# Shaping a minibinder against a Nocardioides DUF3515 protein

Our target is a DUF3515 domain-containing protein from Nocardioides sp., and the sequence we use may cover just one domain of it.

Target sequence: MCTSDGSVPPASRRLGSIRTRGAVALTAVLAMATVSGCGSDEVALPSPSPANPAQEQRCRDLIDALPKTVADQPSRAVDPPDALGAAWGDPAITLTCGDRMPTEFDRFSACQVVDNVAWFVPDQQLYDDDRDAELATVGRRPVVRVHLPATYRPDGLAAVMVDLAPAVTQHLRLVKRCR

The site combines a strand, nearby helices and flanking loops, with both nonpolar and charged side chains. Facing it is a 68-residue minibinder that meets the target through its strands and loops.

Starting binder: QQYYLQRYLTYYDRRRGRLIIIARFIDEYGRRIDPTFIFRDGRLYYDDDDDYGYYDERLAEFLLDRLQ

Folding the sequences together gives this model.
């Protein structure tokens, strides 16, 4: 969020004192420099490196198919603009395509299947609504990873899975089912 | 066969008129299972990446009792 203070003068001194004449001539120049320190609205994304050009193309096709809203949040511009990813809302829900699986994932990890897409979420995050969630597709190439700020929970976790499932099933090649 | 519901979350998908239930059960031997259910029109469906259909009726009945 943009919160660099204060280019706005603290004009709270309107002392309505008001009534006395003595006047404080003050206010003649309330033309204070109201400086908005807001930076860019783009969401910075990491730059994953897909393993080969075919995976990179699948990522681009996936990104073109992503919904305009995820967990009821509108899409946002990303930086760099050609990043293999997308973002929604503020704070941002982010998606990257072509990442590695998280190092926490192993052959004993559970997965959560929604609409034929298997996801891994670290156990400490899955059922703790006070924590951000890191989701990764399981058994598909290329891998998609999603960051979900805790502010969208509890509903946002399953909402992300539901909202992304059409694009994932259409564009990420299933290579192994989660059993 | 005994199952213990350890944790779950629910999400109502308004666009499709269904309740998504992501759950963790532990069986009597301490093994974890993590089913996802879809509840719609009074019926419970099991959603996995192999097949889409009814889950084990005992798990479904157990879950429905907790969701009432």
């Amino acid at each position: 969020m943009c919160t660099s203070d204060g280019s706005v003068p603290p004009a709270s001194r309107r002392l309505g004192s008001i009534r006395t004449r003595g006047a404080v001539a003050l206010t003649a120049v309330l033309a204070m420099a109201t400086v908005s320190g807001c930076g860019s609205d783009e969401v910075a994304l990491p730059s994953p490196s897909p393993a080969n050009p075919a995976q990179e193309q699948r990522c681009r096709d996936l990104i073109d198919a992503l919904p305009k809203t995820v967990a009821d949040q509108p899409s946002r511009a990303v930086d760099p603009p050609d990043a293999l990813g997308a973002a929604w809302g503020d704070p941002a829900i982010t998606l990257t395509c072509g990442d590695r699986m998280p190092t926490e994932f192993d052959r004993f990890s559970a997965c959560q299947v929604v609409d034929n897409v298997a996801w891994f979420v670290p156990d400490q995050q899955l059922y703790d609504d006070d924590r951000d969630a890191e989701l990764a597709t399981v058994g598909r190439r290329p891998v998609v990873r999603v960051h979900l700020p805790a502010t969208y929970r509890p509903d946002g976790l399953a909402a992300v899975m539901v909202d992304l499932a059409p694009a994932v099933t259409q564009h990420l090649r299933l290579v192994k089912r989660c059993r | 066969q005994q199952y213990y519901l350890q944790r779950y979350l629910t999400y109502y998908d308004r666009r499709r008129g269904r309740l998504i239930i992501i759950a963790r059960f532990i069986d009597e031997y301490g093994r974890r299972i993590d089913p996802t259910f879809i509840f719609r029109d009074g019926r419970l469906y099991y959603d996995d990446d192999d097949d889409y259909g009814y889950y084990d009726e005992r798990l479904a009945e157990f879950l429905l009792d907790r969701l009432q």

Everything we will see, structures and changes in binding alike, comes from computer prediction rather than laboratory measurement. At each step a script mutates the running best, and we compare the variant with it. To keep the chains apart, remember that residues numbered up to 68 here are the binder's, and higher numbers are the target's.

## 1. Arg24→Tyr

We begin on the binder's second strand with Arg24→Tyr. The arginine forms a salt bridge with the target's Asp123 and rests against Tyr127.

The mutation is predicted to impair binding. Tyrosine still meets Tyr127 but offers Asp123 no positive charge, so the lost salt bridge is the likely cost. We keep the starting design.

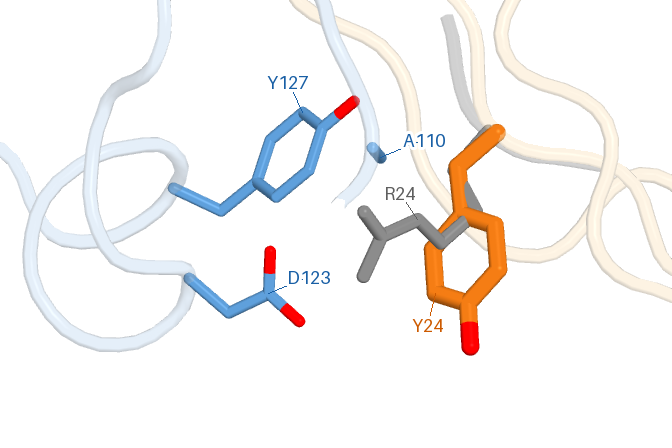
Arg24→Tyr near the target's Ala110, Asp123 and Tyr127, with the old side chain in gray, the new one in orange and target residues in blue. Each close-up shows one of several predicted models, with close polar atoms joined by dashes; the description keeps to bonds found in a majority of the models.

## 2. Tyr11→Ile

On the first strand, Tyr11→Ile replaces a ring that lies across a helical patch of the target: Asp155, Ala158, Ala159 and Val162.

Predicted binding is severely impaired, and the binder can no longer be placed reliably. Small alanines leave room for a broad ring, and a short, branched isoleucine probably cannot cover the same surface. Tyr11 stays.

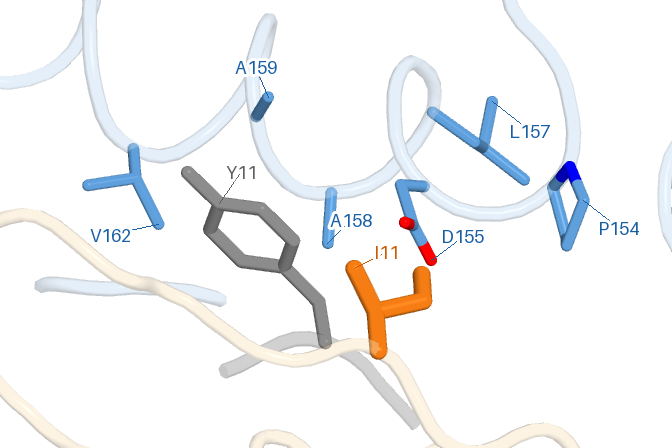
Tyr11→Ile beside the target's Asp155, Ala158, Ala159 and Val162.

## 3. Arg7→Phe/Asp48→Asn/Asp50→Asn

Now consider Arg7→Phe/Asp48→Asn/Asp50→Asn. Arg7, on the first strand, leans on the target's Tyr127. In an acidic binder loop, Asp48 grazes Val113 and Asn116, while Asp50 pairs with Arg177.

Together they are predicted to improve binding, and this becomes the running best. Phe7 covers both Leu126 and Tyr127, a natural setting for an aromatic ring. Asn48 has no lasting partner, and Asn50 gives up the salt bridge. Elsewhere, the binder's Arg32 gains a hydrogen bond to the Phe108 backbone and Asp34 one to Gln112, while Leu9 leaves Tyr127. Better nonpolar packing is plausible, but we cannot divide the credit.

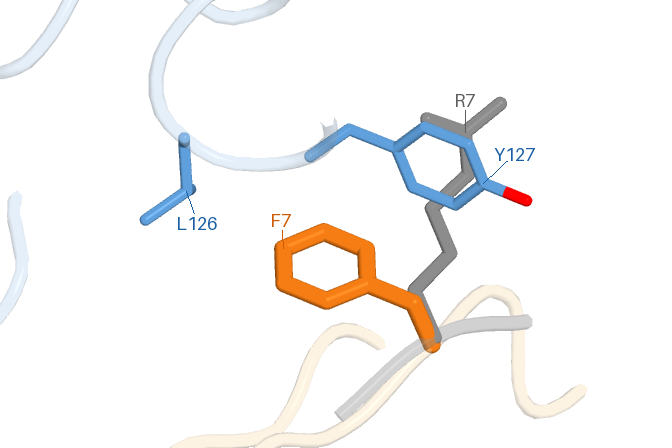
Arg7→Phe with the target's Leu126 and Tyr127.

## 4. Asp13→Tyr/Arg16→Tyr

Asp13→Tyr/Arg16→Tyr changes the first strand and the loop after it. Both original residues only brush the target's Val162.

The pair is predicted to impair binding greatly, leaving no trustworthy model of the complex, so we discard it. Such light contacts don't explain the result; perhaps the rings disturb the binder's own turn.

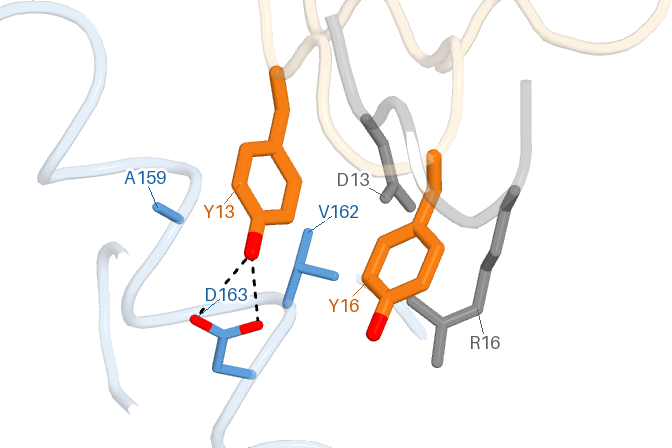
Asp13→Tyr/Arg16→Tyr near the target's Ala159, Val162 and Asp163.

## 5. Phe7→Arg/Ile22→Phe/Arg32→Thr

Phe7→Arg/Ile22→Phe/Arg32→Thr spans three binder strands. Phe7 covers the target's Leu126 and Tyr127, Ile22 sits against Gln112 and Val114, and Arg32 holds Asp123 and the Phe108 backbone.

Predicted binding is essentially unchanged, and the running best stands. The binder settles in a different position. Arg7 retains only Tyr127, Phe22 touches Gln112, Ala158 and Met161, and Thr32 trades the arginine's partners for a backbone hydrogen bond with Arg179. The binder's Arg15 also finds Asp163. Gains and losses may simply cancel.

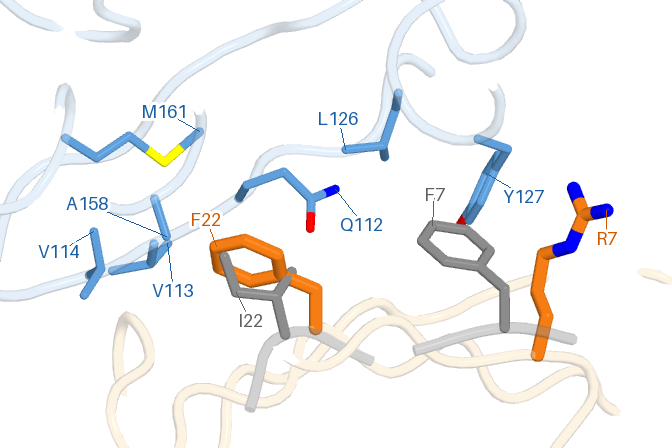
Ile22→Phe and Phe7→Arg among the target's Gln112, Val114, Leu126, Tyr127, Ala158 and Met161.

## 6. Tyr11→Phe

Tyr11→Phe removes just the hydroxyl from the ring lying over the target's Asp155, Ala158, Ala159 and Val162.

This is predicted to impair binding, though less than isoleucine does. Phenylalanine touches the same residues, so the contacts don't account for the difference. The hydroxyl may suit the polar edge near Asp155, and we retain it.

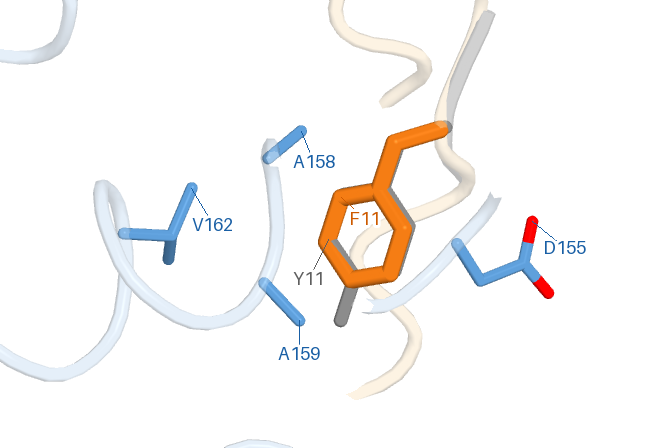
Tyr11→Phe against the target's Asp155, Ala158, Ala159 and Val162.

## 7. Ile22→Tyr

With Ile22→Tyr, we return to the second-strand residue nestled against the target's Gln112 and Val114.

The mutation is predicted to impair binding sharply, and no dependable binding arrangement emerges. Size alone is a doubtful explanation, since phenylalanine fits in step 5, albeit alongside other mutations. A hydroxyl may be unwelcome in this largely nonpolar spot. Ile22 remains.

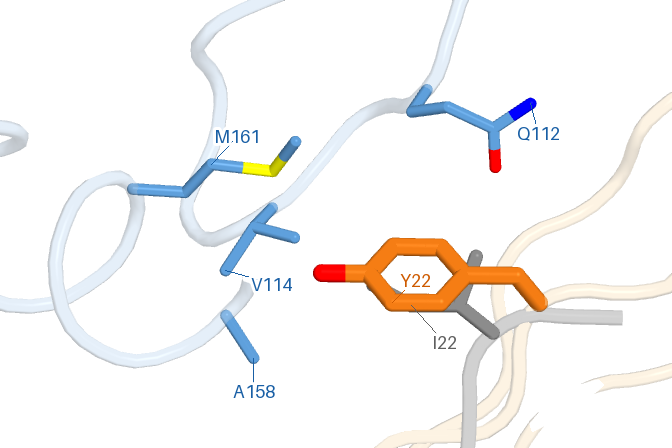
Ile22→Tyr near the target's Gln112, Val114, Ala158 and Met161.

## 8. Ile22→Ser/Asp34→Phe

Ile22→Ser/Asp34→Phe alters two neighbors of the target's Gln112. Ile22 lies against it and Val114, and Asp34 hydrogen-bonds to it from a loop.

We see a large predicted impairment and drop the pair. Ser22 hardly reaches Gln112, and Phe34 rests on Ala110. The binder's Tyr8 takes over Leu126 and Tyr127 from Phe7, and Arg24 loses Asp123. The interface seems to reorganize around the missing contacts, and either mutation could be responsible.

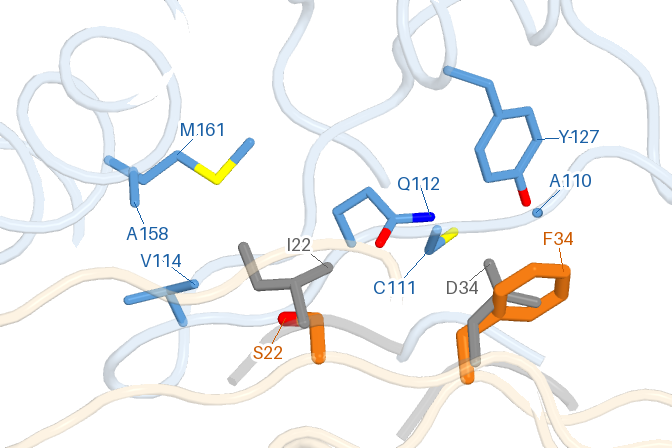
Asp34→Phe and Ile22→Ser near the target's Ala110, Gln112, Val114 and Met161.

## 9. Ile22→Thr

Ile22→Thr keeps a branched shape against the target's Gln112 and Val114, but makes it smaller and polar.

Binding is predicted to be strongly impaired. Threonine loses Val114 and only skims Gln112, and a new salt bridge from the binder's Arg15 to Asp163 does not compensate. This single mutation suggests that position 22 needs nonpolar bulk, so isoleucine stays.

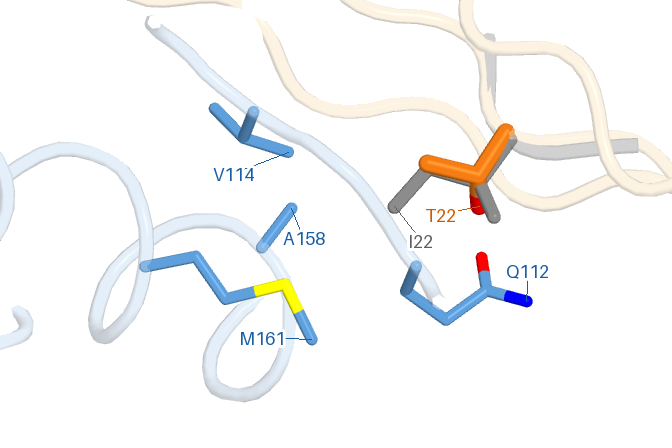
Ile22→Thr with the target's Gln112, Val114, Ala158 and Met161.

## 10. Arg16→His

Arg16→His concerns a loop residue in glancing contact with the target's Val162.

The prediction is for about the same binding, and we keep the running best. Histidine touches Val162 just as lightly, suggesting that the arginine's charge contributes little here.

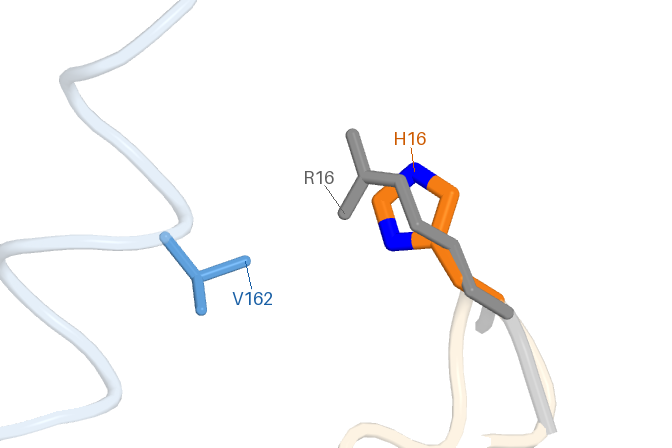
Arg16→His beside the target's Val162.

## 11. Arg18→Tyr/Asn50→Gln/Asp51→Glu

In Arg18→Tyr/Asn50→Gln/Asp51→Glu, the second-strand Arg18 starts out in a salt bridge with the target's Asp115. In the loop, Asn50 brushes Arg177 and Arg179, and Asp51 has no regular partner.

This combination is predicted to impair binding severely, with the binder's placement left uncertain, and we set it aside. Removing the charge opposite Asp115 is an obvious suspect, but the longer loop side chains could also matter.

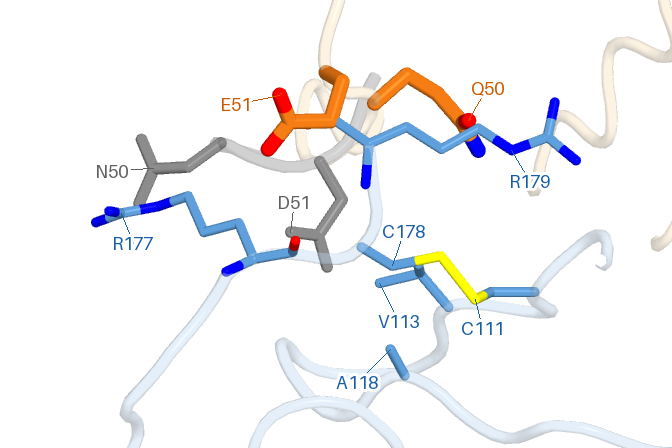
Asn50→Gln/Asp51→Glu, with the variant laid onto the earlier design's pose, near the target's Val113, Arg177, Cys178 and Arg179.

## 12. Phe7→Tyr/Tyr11→Ile

Phe7→Tyr/Tyr11→Ile changes two first-strand rings, one over the target's Leu126 and Tyr127, the other over the patch around Ala158.

Predicted binding is heavily impaired, with no reliable complex, and neither mutation is kept. Isoleucine at 11 does this alone in step 2, so we learn little about tyrosine at 7.

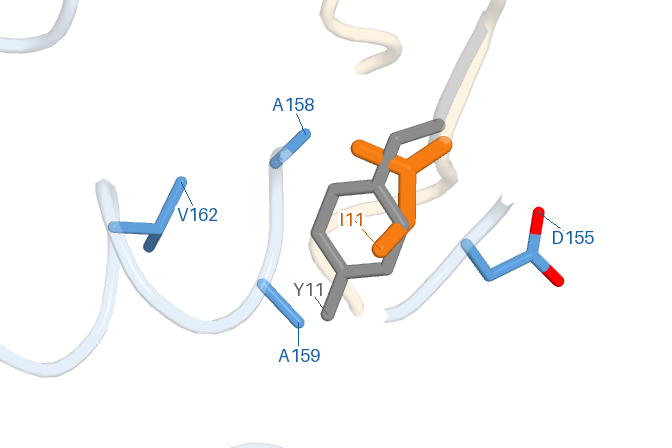
Tyr11→Ile facing the target's Asp155, Ala158, Ala159 and Val162.

## 13. Ala60→Lys

Ala60→Lys takes us to the binder's helix, where the alanine makes no sustained contact with the target.

The mutation is predicted to improve binding, and we carry it forward. Lysine stays clear of the target too, although the binder's Asp47 now lies against Val114. Direct contacts don't explain the gain; a positive charge might help settle the binder's acidic loop.

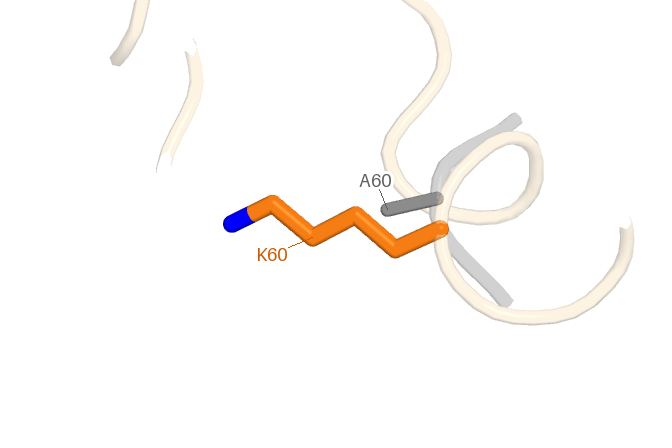
Ala60→Lys, with no target residue close enough to be drawn.

## 14. Arg14→Leu/Arg16→Tyr/Asp47→Leu

Arg14→Leu/Arg16→Tyr/Asp47→Leu removes three loop charges. Arg14 grazes the target's Asp72, and Arg16 grazes Val162 and Pro166. Asp47 touches Val114 and hydrogen-bonds to the Asp115 backbone, close to that residue's own negative charge.

The set is predicted to impair binding substantially and is not kept. Leu14 and Tyr16 lose touch with the target, and Leu47 retains only Val114. The binder's Asn48 gains hydrogen bonds to the target backbone, while Arg32 loses its bond to Phe108. Leucine's inability to bond with Asp115 may matter, but Tyr16 also appears in step 4, so the cause is unresolved.

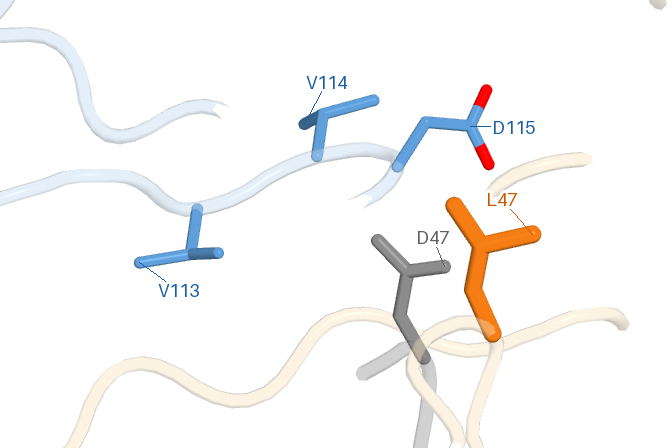
Asp47→Leu alongside the target's Val113, Val114 and Asp115.

## 15. Gln6→Lys/Arg16→Gln/Arg18→Lys

Next is Gln6→Lys/Arg16→Gln/Arg18→Lys. On the first strand, Gln6 hydrogen-bonds to the target's Tyr127. Arg16 skims Val162 and Pro166, and Arg18 pairs with Asp115.

A large impairment of binding is predicted, so the running best holds. The binder moves on the target: Lys6 leans on Tyr127 without the hydrogen bond, and Gln16 falls out of contact. Lys18 preserves the salt bridge, so that pairing alone is evidently not enough. We cannot single out one mutation.

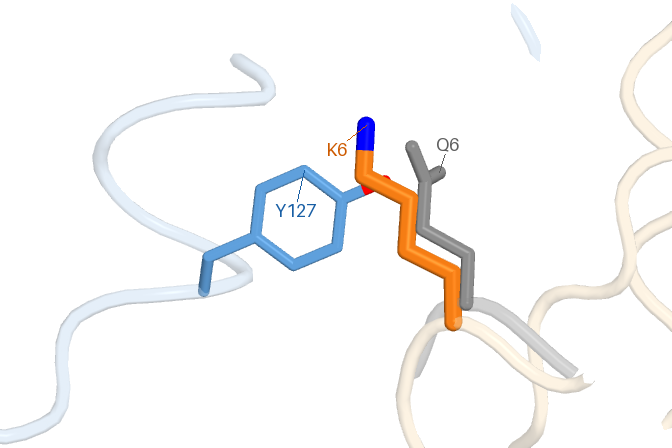
Gln6→Lys next to the target's Tyr127.

## 16. Asp47→Asn/Asn50→Asp

Asp47→Asn/Asn50→Asp moves a negative charge along the binder's loop. Asp47 touches the target's Val114 and bonds to the Asp115 backbone despite their like charges, while Asn50 scarcely reaches Arg179.

The exchange is predicted to improve binding and gives a new running best. Asn47 keeps the old contacts and adds a hydrogen bond to Asp115 itself. Asp50 restores the salt bridge with Arg177 and makes a backbone hydrogen bond with Arg179. The binder's Asn48 now bonds to the Val113 and Asp115 backbone, and Arg15 to Thr69. The pair probably works by relieving repulsion and placing the acid opposite a positive charge, though neither mutation is tested alone.

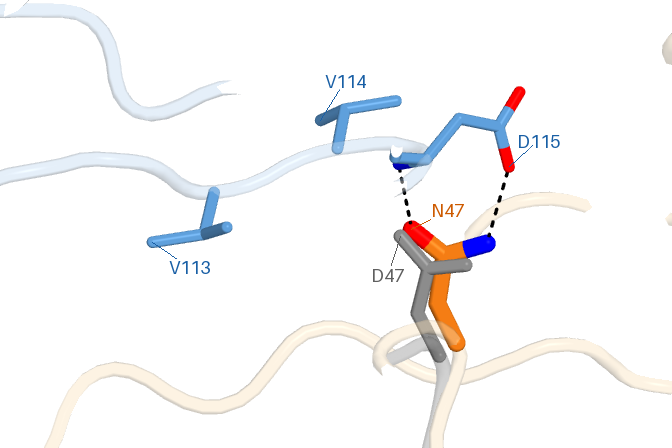
Asp47→Asn beside the target's Val113, Val114 and Asp115.

## 17. Tyr11→His/Arg14→Tyr/Asp51→Asn

In Tyr11→His/Arg14→Tyr/Asp51→Asn, Tyr11 covers its helical patch on the target, Arg14 brushes Asp72, and Asp51 by now forms a salt bridge with Arg179.

These mutations are predicted to impair binding and are left behind. His11 keeps the patch and adds a hydrogen bond to Asp155, but Tyr14 and Asn51 have no lasting partners, and the binder's Asn47 leaves Val114. The lost salt bridge or the smaller ring could each contribute.

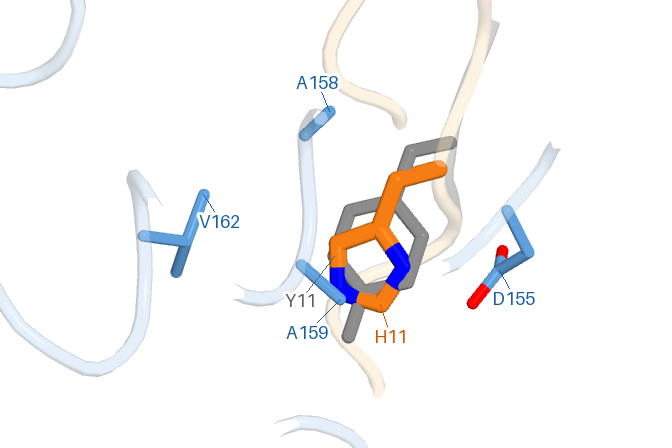
Tyr11→His over the target's Asp155, Ala158, Ala159 and Val162.

## What this target wants from a binder

The best design overall comes from step 16. It differs from the start by Arg7→Phe/Asp47→Asn/Asp48→Asn/Ala60→Lys, with position 50 back at aspartate. Its interface is modelled with confidence, and its predicted binding is greatly improved.

Final binder: QQYYLQFYLTYYDRRRGRLIIIARFIDEYGRRIDPTFIFRDGRLYYNNDDDYGYYDERLKEFLLDRLQ

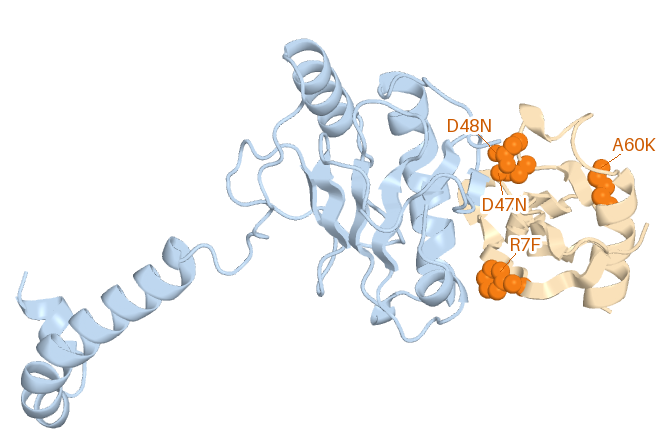
The whole final complex, with the target in pale blue, the binder in pale orange and side chains that differ from the start as orange spheres.

On the binder's strands, the predictions favor tyrosine at 11 over the target's Ala158 patch, nonpolar bulk at 22 against Gln112 and Val114, and arginine at 24 opposite Asp123. Single mutations support each of these. With less direct evidence, they favor Phe7 over Leu126 and Tyr127, Gln6 bonding to Tyr127, and arginines at 18 and 32 facing Asp115 and Asp123.

In the binder's loop, they favor matching the local charge: neutral amides at 47 and 48 along the target's Val113 to Asn116, and aspartates at 50 and 51 toward Arg177 and Arg179. Lys60 is favored too, apparently indirectly.

They argue against replacing Tyr11, especially with isoleucine, against hydroxyl-bearing residues at 22, and against giving up Arg24's charge. Tyrosine at 16 and an acid next to the target's Asp115 also look best avoided, though neither is tested in isolation.